# Substitutions in a minibinder against a DUF3565 domain-containing protein

The starting design was a 69-residue minibinder that lay with its first strand and first helix against a DUF3565 domain-containing protein from Gammaproteobacteria. All structures and outcomes described here were predicted by computation, and none was measured.

Target sequence: MDRKILGLHKDGEGDWVAELECFHDQHVRHNPPFFNRSWTTTDKGRESMLGQPIECGRCLQLEWPEGLESLRCTPRFDENSIPRGLQKDHSTKAGVWGLIHVVSGQLRYVCQTPVEREMLLDADSKGIIPPACSTMLRLRVMFVSTWNFLRGLASN

Starting binder sequence: QRIRRKPIPTIFTSLDKDYALKVTKVYLAGVMKRKKIEDVSINLEPIIRGDGKLYFKVILSYIQIIYDN

Binder strand 1 paired with a target strand, with I11 and T13 forming backbone hydrogen bonds to target E118 and E116. Binder helix 1 covered target L60, L62, P114 and V115. At the edges, binder R5 formed salt bridges with target D122 and D124, and binder R49 with target E116.

Each trial was compared with the best design up to that point, called the parent sequence. All substitutions were in the binder.

## Trial 1: Y27R+G30M

In helix 1, Y27 rested against target L62, and G30 grazed target Q61. The Y27R+G30M pair was predicted to reduce affinity sharply. No reliable binding mode emerged. Putting a charge beside leucine or adding bulk at the glycine could each have been responsible.

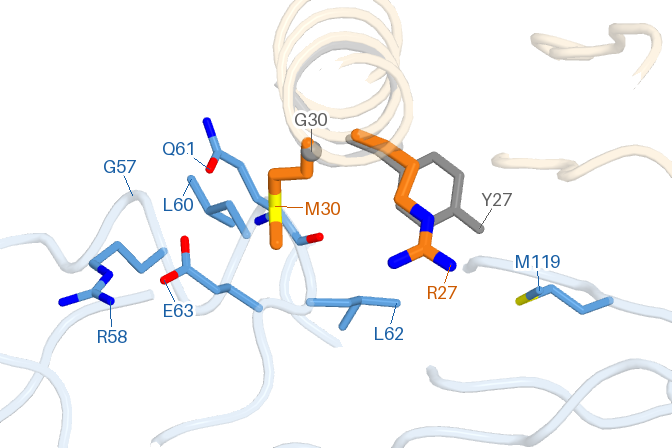
Y27R+G30M laid onto the parent's pose near target Q61 and L62, with old side chains gray, new ones orange and target residues blue. In every panel, a dashed line is a polar contact in that particular model; the text goes by what most predictions agree on, which may be fewer bonds.

## Trial 2: F12I

F12, in strand 1, lay against target V115 and R117. The computed verdict on F12I was unfavorable. The variant could not be placed with confidence, suggesting that in this parent the smaller isoleucine did not make up for the ring's contacts.

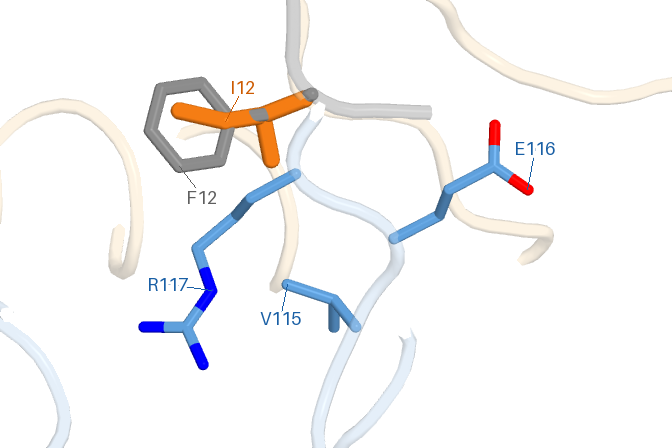
F12I beside target V115, E116 and R117.

## Trial 3: V23F+R49L

V23, in helix 1, contacted target V115. R49, in strand 2, paired with target E116 but also lay near the like-charged target R138. V23F+R49L greatly destabilized the modelled complex, leaving no well-defined pose. Crowding by phenylalanine and loss of the salt bridge were both plausible causes.

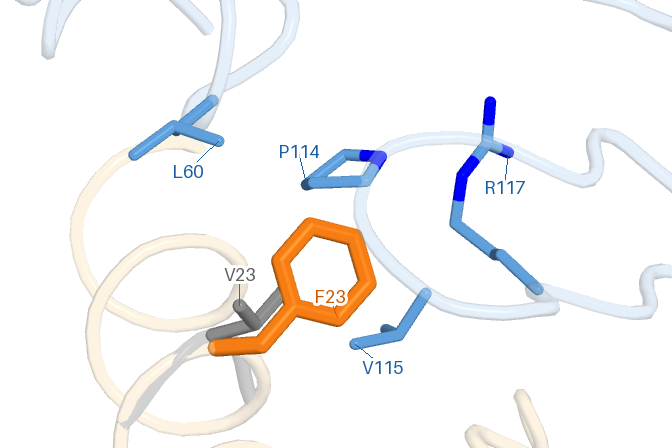
V23F overlaid on the parent's pose near target L60, P114 and V115.

## Trial 4: K22M

K22, in helix 1, only brushed target E55. With K22M, the binder was expected to bind about as tightly as before. Methionine made no persistent contact, so the lysine had probably contributed little. The parent sequence was retained.

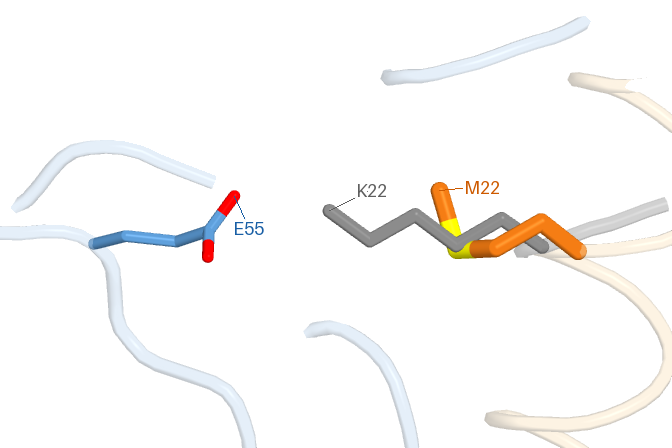
K22M and target E55.

## Trial 5: F12Y+K25L

F12 lay against target V115 and R117, while K25, in helix 1, had no regular partner on the target. Under F12Y+K25L, predicted affinity held steady, and the parent sequence stood. Tyrosine kept the same contacts, presumably because it preserved the ring, and L25 remained out of contact.

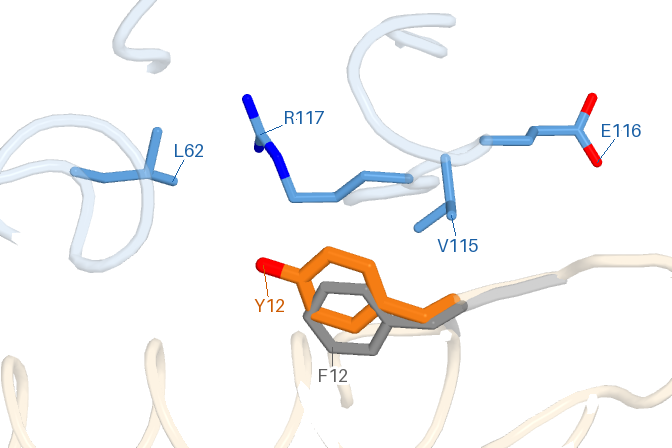
F12Y near target L62, V115 and R117.

## Trial 6: V23M+G30Y

V23 touched target V115, and G30 lay just within reach of target Q61. The prediction for V23M+G30Y pointed to a large loss in affinity. No dependable pose was found. Both substitutions added bulk to the target-facing side of helix 1, and either may have held it away from the surface.

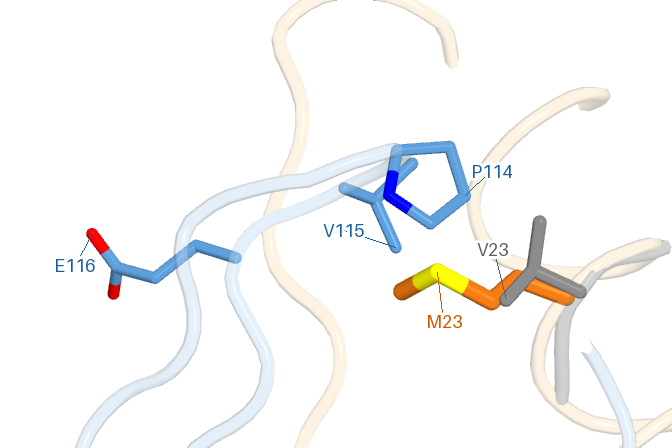
V23M superimposed on the parent's pose beside target P114, V115 and E116.

## Trial 7: T13I+Q64E

T13 made a backbone hydrogen bond to target E116, whereas Q64, in strand 3, made no lasting contact. The T13I+Q64E pair was neutral with respect to predicted affinity and was not adopted. I13 kept the bond and also leaned against E116, while E64 found no partner. The threonine hydroxyl therefore seemed dispensable.

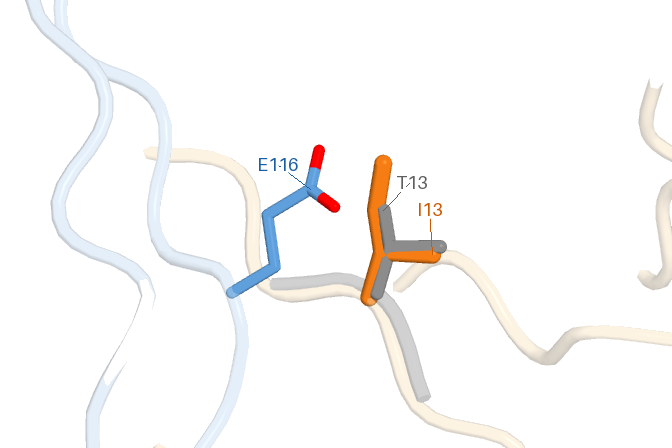
T13I beside target E116.

## Trial 8: F12W+K33E

F12 contacted target V115 and R117, and K33, in helix 1, hydrogen-bonded to target Q61. For F12W+K33E, the computed verdict was strongly unfavorable. The binder had no reliable placement. Tryptophan may have been too large, or the new glutamate may have been repelled by nearby target E63.

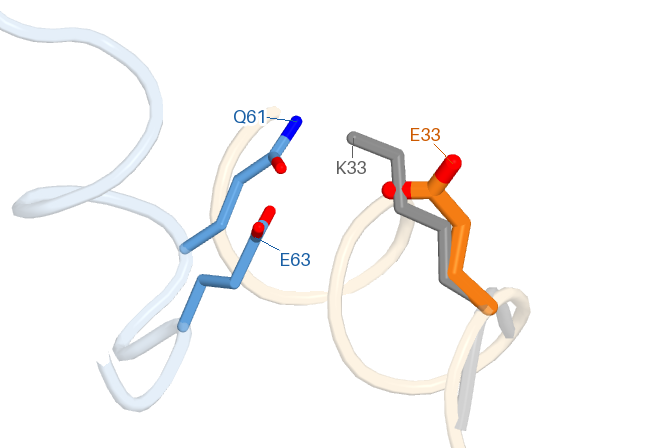
K33E laid onto the parent's pose near target Q61 and E63.

## Trial 9: Y27A

The ring of Y27 rested on target L62. Y27A severely destabilized the predicted complex, and no clear pose remained. This single substitution showed that the tyrosine mattered, probably because its ring covered nonpolar surface that a methyl group could not reach.

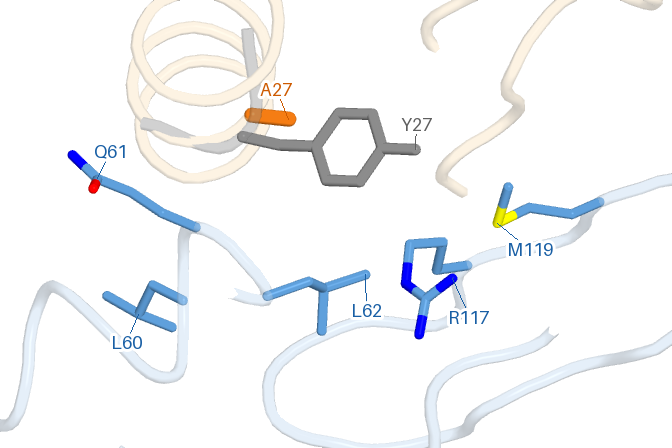
Y27A overlaid on the parent's pose near target L62, R117 and M119.

## Trial 10: R5V+Y27P

R5, in strand 1, formed salt bridges with target D122 and D124, and Y27 contacted target L62. With R5V+Y27P, the binder was expected to bind far less tightly. Its position became uncertain. Losing the tyrosine ring could have sufficed, and proline also tends to break helices, so the cost of R5V could not be judged.

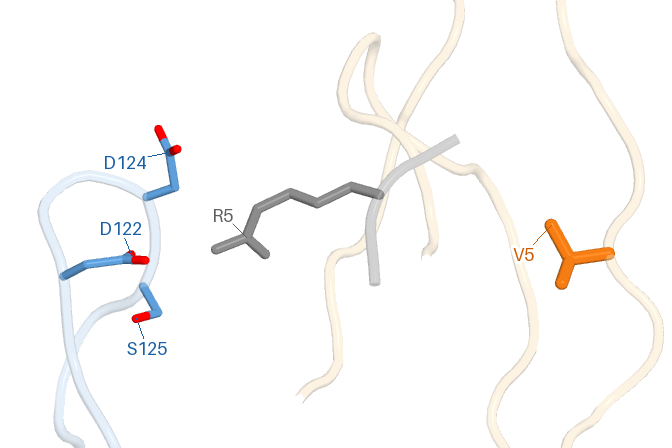
R5V superimposed on the parent's pose near target D122, D124 and S125.

## Trial 11: S14R+V23H

S14, in strand 1, and V23, in helix 1, both touched target V115. Under S14R+V23H, predicted affinity fell steeply, and no trustworthy pose emerged. Larger polar side chains probably suited this nonpolar spot poorly, although neither substitution was tested alone.

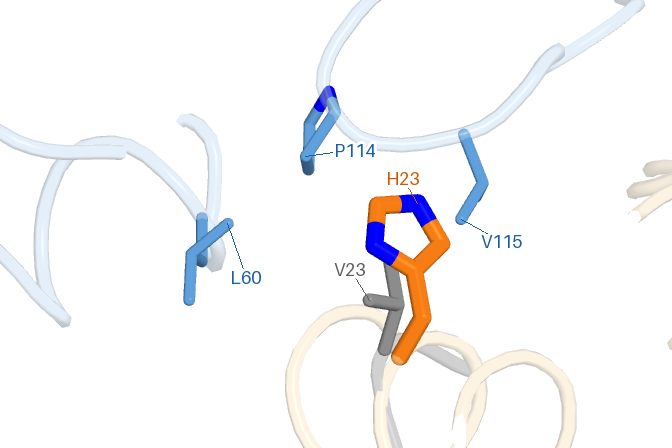
V23H laid onto the parent's pose beside target L60, P114 and V115.

## Trial 12: K22R+L44V

K22 made only glancing contact with target E55, and L44, in strand 2, had no steady contact. The prediction for K22R+L44V indicated a gain in affinity, and the variant became the parent sequence.

R22 formed a salt bridge with E55, and binder V26 gained contact with target Q61. Arginine's longer reach and broad charged group may have engaged the glutamate where lysine and methionine had not. V44 stayed off the interface, but an indirect contribution could not be excluded.

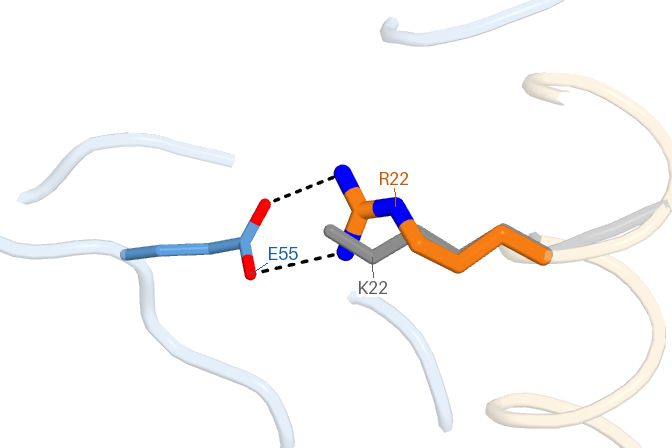
K22R and target E55.

## Trial 13: R5N+V26I

In this parent, R5 paired with target D124, and V26, in helix 1, lay against target L60 and Q61. The R5N+V26I pair was predicted to leave affinity about the same and was not carried forward. N5 lost the salt bridge, while I26 kept the valine's contacts. Either that bridge was worth little or the isoleucine offset its loss.

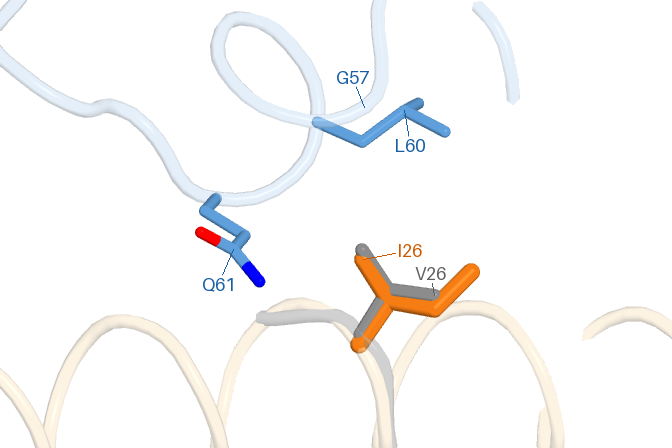
V26I near target G57, L60 and Q61.

## Trial 14: P9E

P9, in strand 1, lightly touched target E118. The computed verdict on P9E was strongly favorable, and the variant became the parent sequence.

E9 itself only skimmed target E118 and M119, but contacts shifted around it. Binder R4 gained a salt bridge with target D124, and binder K6 paired with target D122 and lay against D124. Binder R5 lost its bridge, I8 left target L120, and R49 was no longer close to target R138. Proline lacks an amide hydrogen and restricts the backbone, so its removal may have let the strand settle differently. The glutamate's own contacts did not explain the gain.

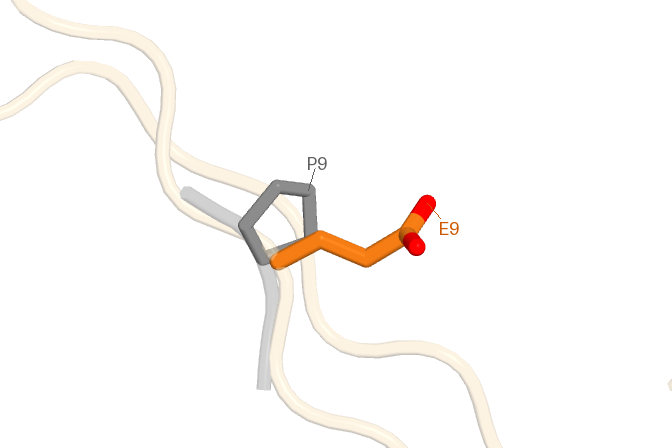
P9E, with no target residue close enough to be drawn.

## Trial 15: K6M+F12W

K6 now formed salt bridges with target D122 and D124, and F12 still contacted target V115 and R117. K6M+F12W greatly destabilized the modelled complex, leaving no credible pose. Methionine could not pair with the aspartates, and tryptophan may have crowded the strand. As in trial 8, the effect of F12W could not be separated from that of its companion.

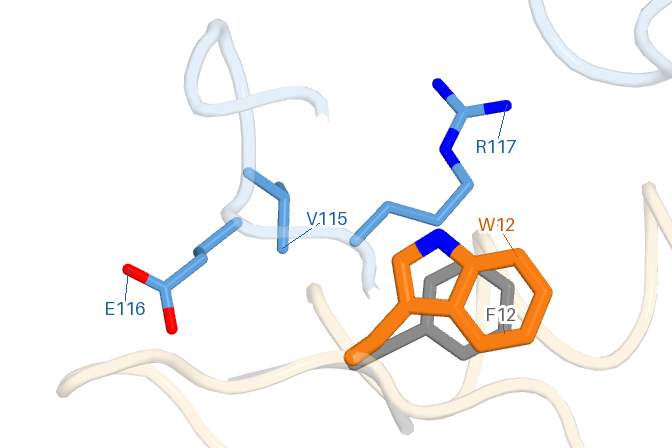
F12W beside target V115, E116 and R117.

## Trial 16: T13A

T13 hydrogen-bonded to target E116 through the backbone and, in this parent, also rested against it. With T13A, the binder was expected to bind much less tightly. No reliable pose was obtained, although alanine can make the same backbone bond. Since isoleucine had been tolerated in trial 7, the position probably needed a β-branched side chain to favor the strand conformation and contact E116.

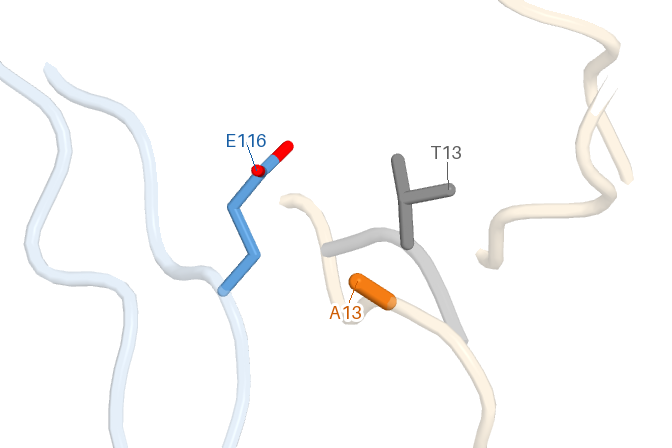
T13A beside target E116.

## Trial 17: T10V+F12I

In strand 1, T10 contacted target R117 and M119, and F12 contacted target V115 and R117. Under T10V+F12I, predicted affinity went up, and the variant became the parent sequence.

V10 kept the M119 contact, while I12 only grazed target V115, E116 and R117. Helix 1 also changed partners. Binder V26 gained a backbone hydrogen bond to target Q61, and Y27 exchanged a contact with target R117 for one with Q61. Binder K33 and R34 lost their hydrogen bonds to Q61, and K33 came near the like-charged target R58.

Valine may have suited the nonpolar M119 better than threonine did. However, F12I had been unfavorable alone in an earlier parent, so its effect apparently depended on context, and neither substitution could be credited separately.

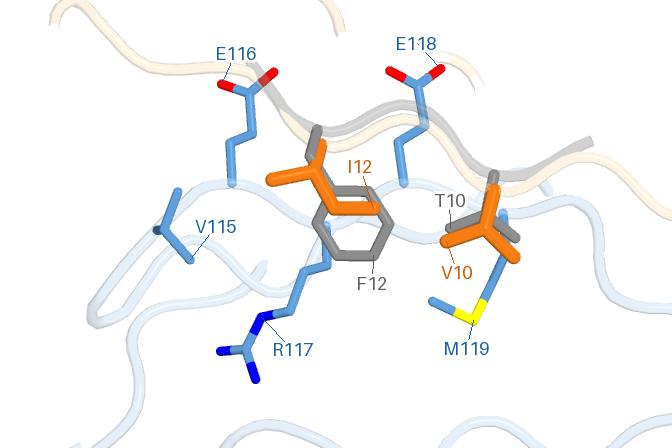
T10V+F12I along target V115, R117 and M119.

## Trial 18: I11M

I11, in strand 1, made a backbone hydrogen bond to target E118. The prediction for I11M suggested no real difference in affinity, and the parent sequence was kept. Methionine preserved the bond and added contact with E118, so the backbone pairing probably mattered more than the choice between these side chains.

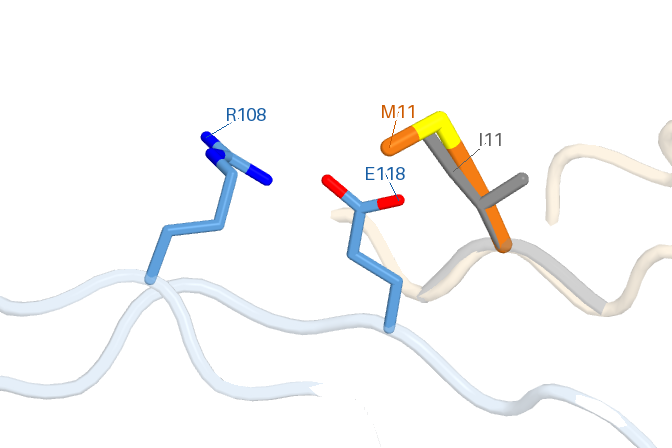
I11M near target R108 and E118.

## The final design and what the target favors

The best design came from trial 17 and carried P9E, T10V, F12I, K22R and L44V. It was predicted to bind far better than the starting design, with a confidently modelled interface.

Final binder sequence: QRIRRKPIEVIITSLDKDYALRVTKVYLAGVMKRKKIEDVSINVEPIIRGDGKLYFKVILSYIQIIYDN

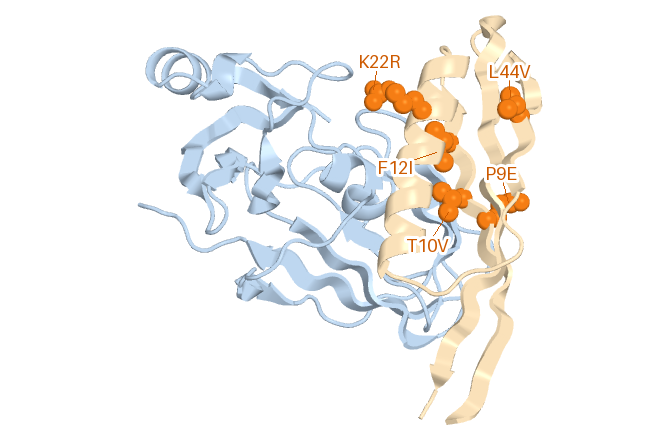
The final complex, with the target pale blue, the binder pale orange and side chains that differ from the start shown as orange spheres.

The predictions favored a binder strand paired with target E116 and E118 through the backbones of positions 13 and 11. Position 13 suited a β-branched residue, and position 11 accepted isoleucine or methionine. Glutamate was much preferred to proline at position 9. Valine at 10, against target M119, worked together with isoleucine at 12, while phenylalanine or tyrosine served at 12 alongside the original threonine at 10.

On the helix, the predictions favored keeping Y27 against target Q61 and L62, Y19 and the compact V23 against target V115, and valine or isoleucine at 26 beside target Q61. Basic side chains complemented the acidic rim. In the final model, binder R4 paired with target D124, K6 with D122 and D124, R22 with E55, K33 and R34 with E63, and R49 with E116. Binder K33 and R49 also remained near the like-charged target R58 and R138, respectively.

The clearest changes to avoid were alanine at binder position 13 or 27. Larger residues at 23 or 30, tryptophan at 12, and loss of the positive charge at 6, 33 or 49 also appeared only in variants with much weaker predicted binding, although each was tested alongside another substitution.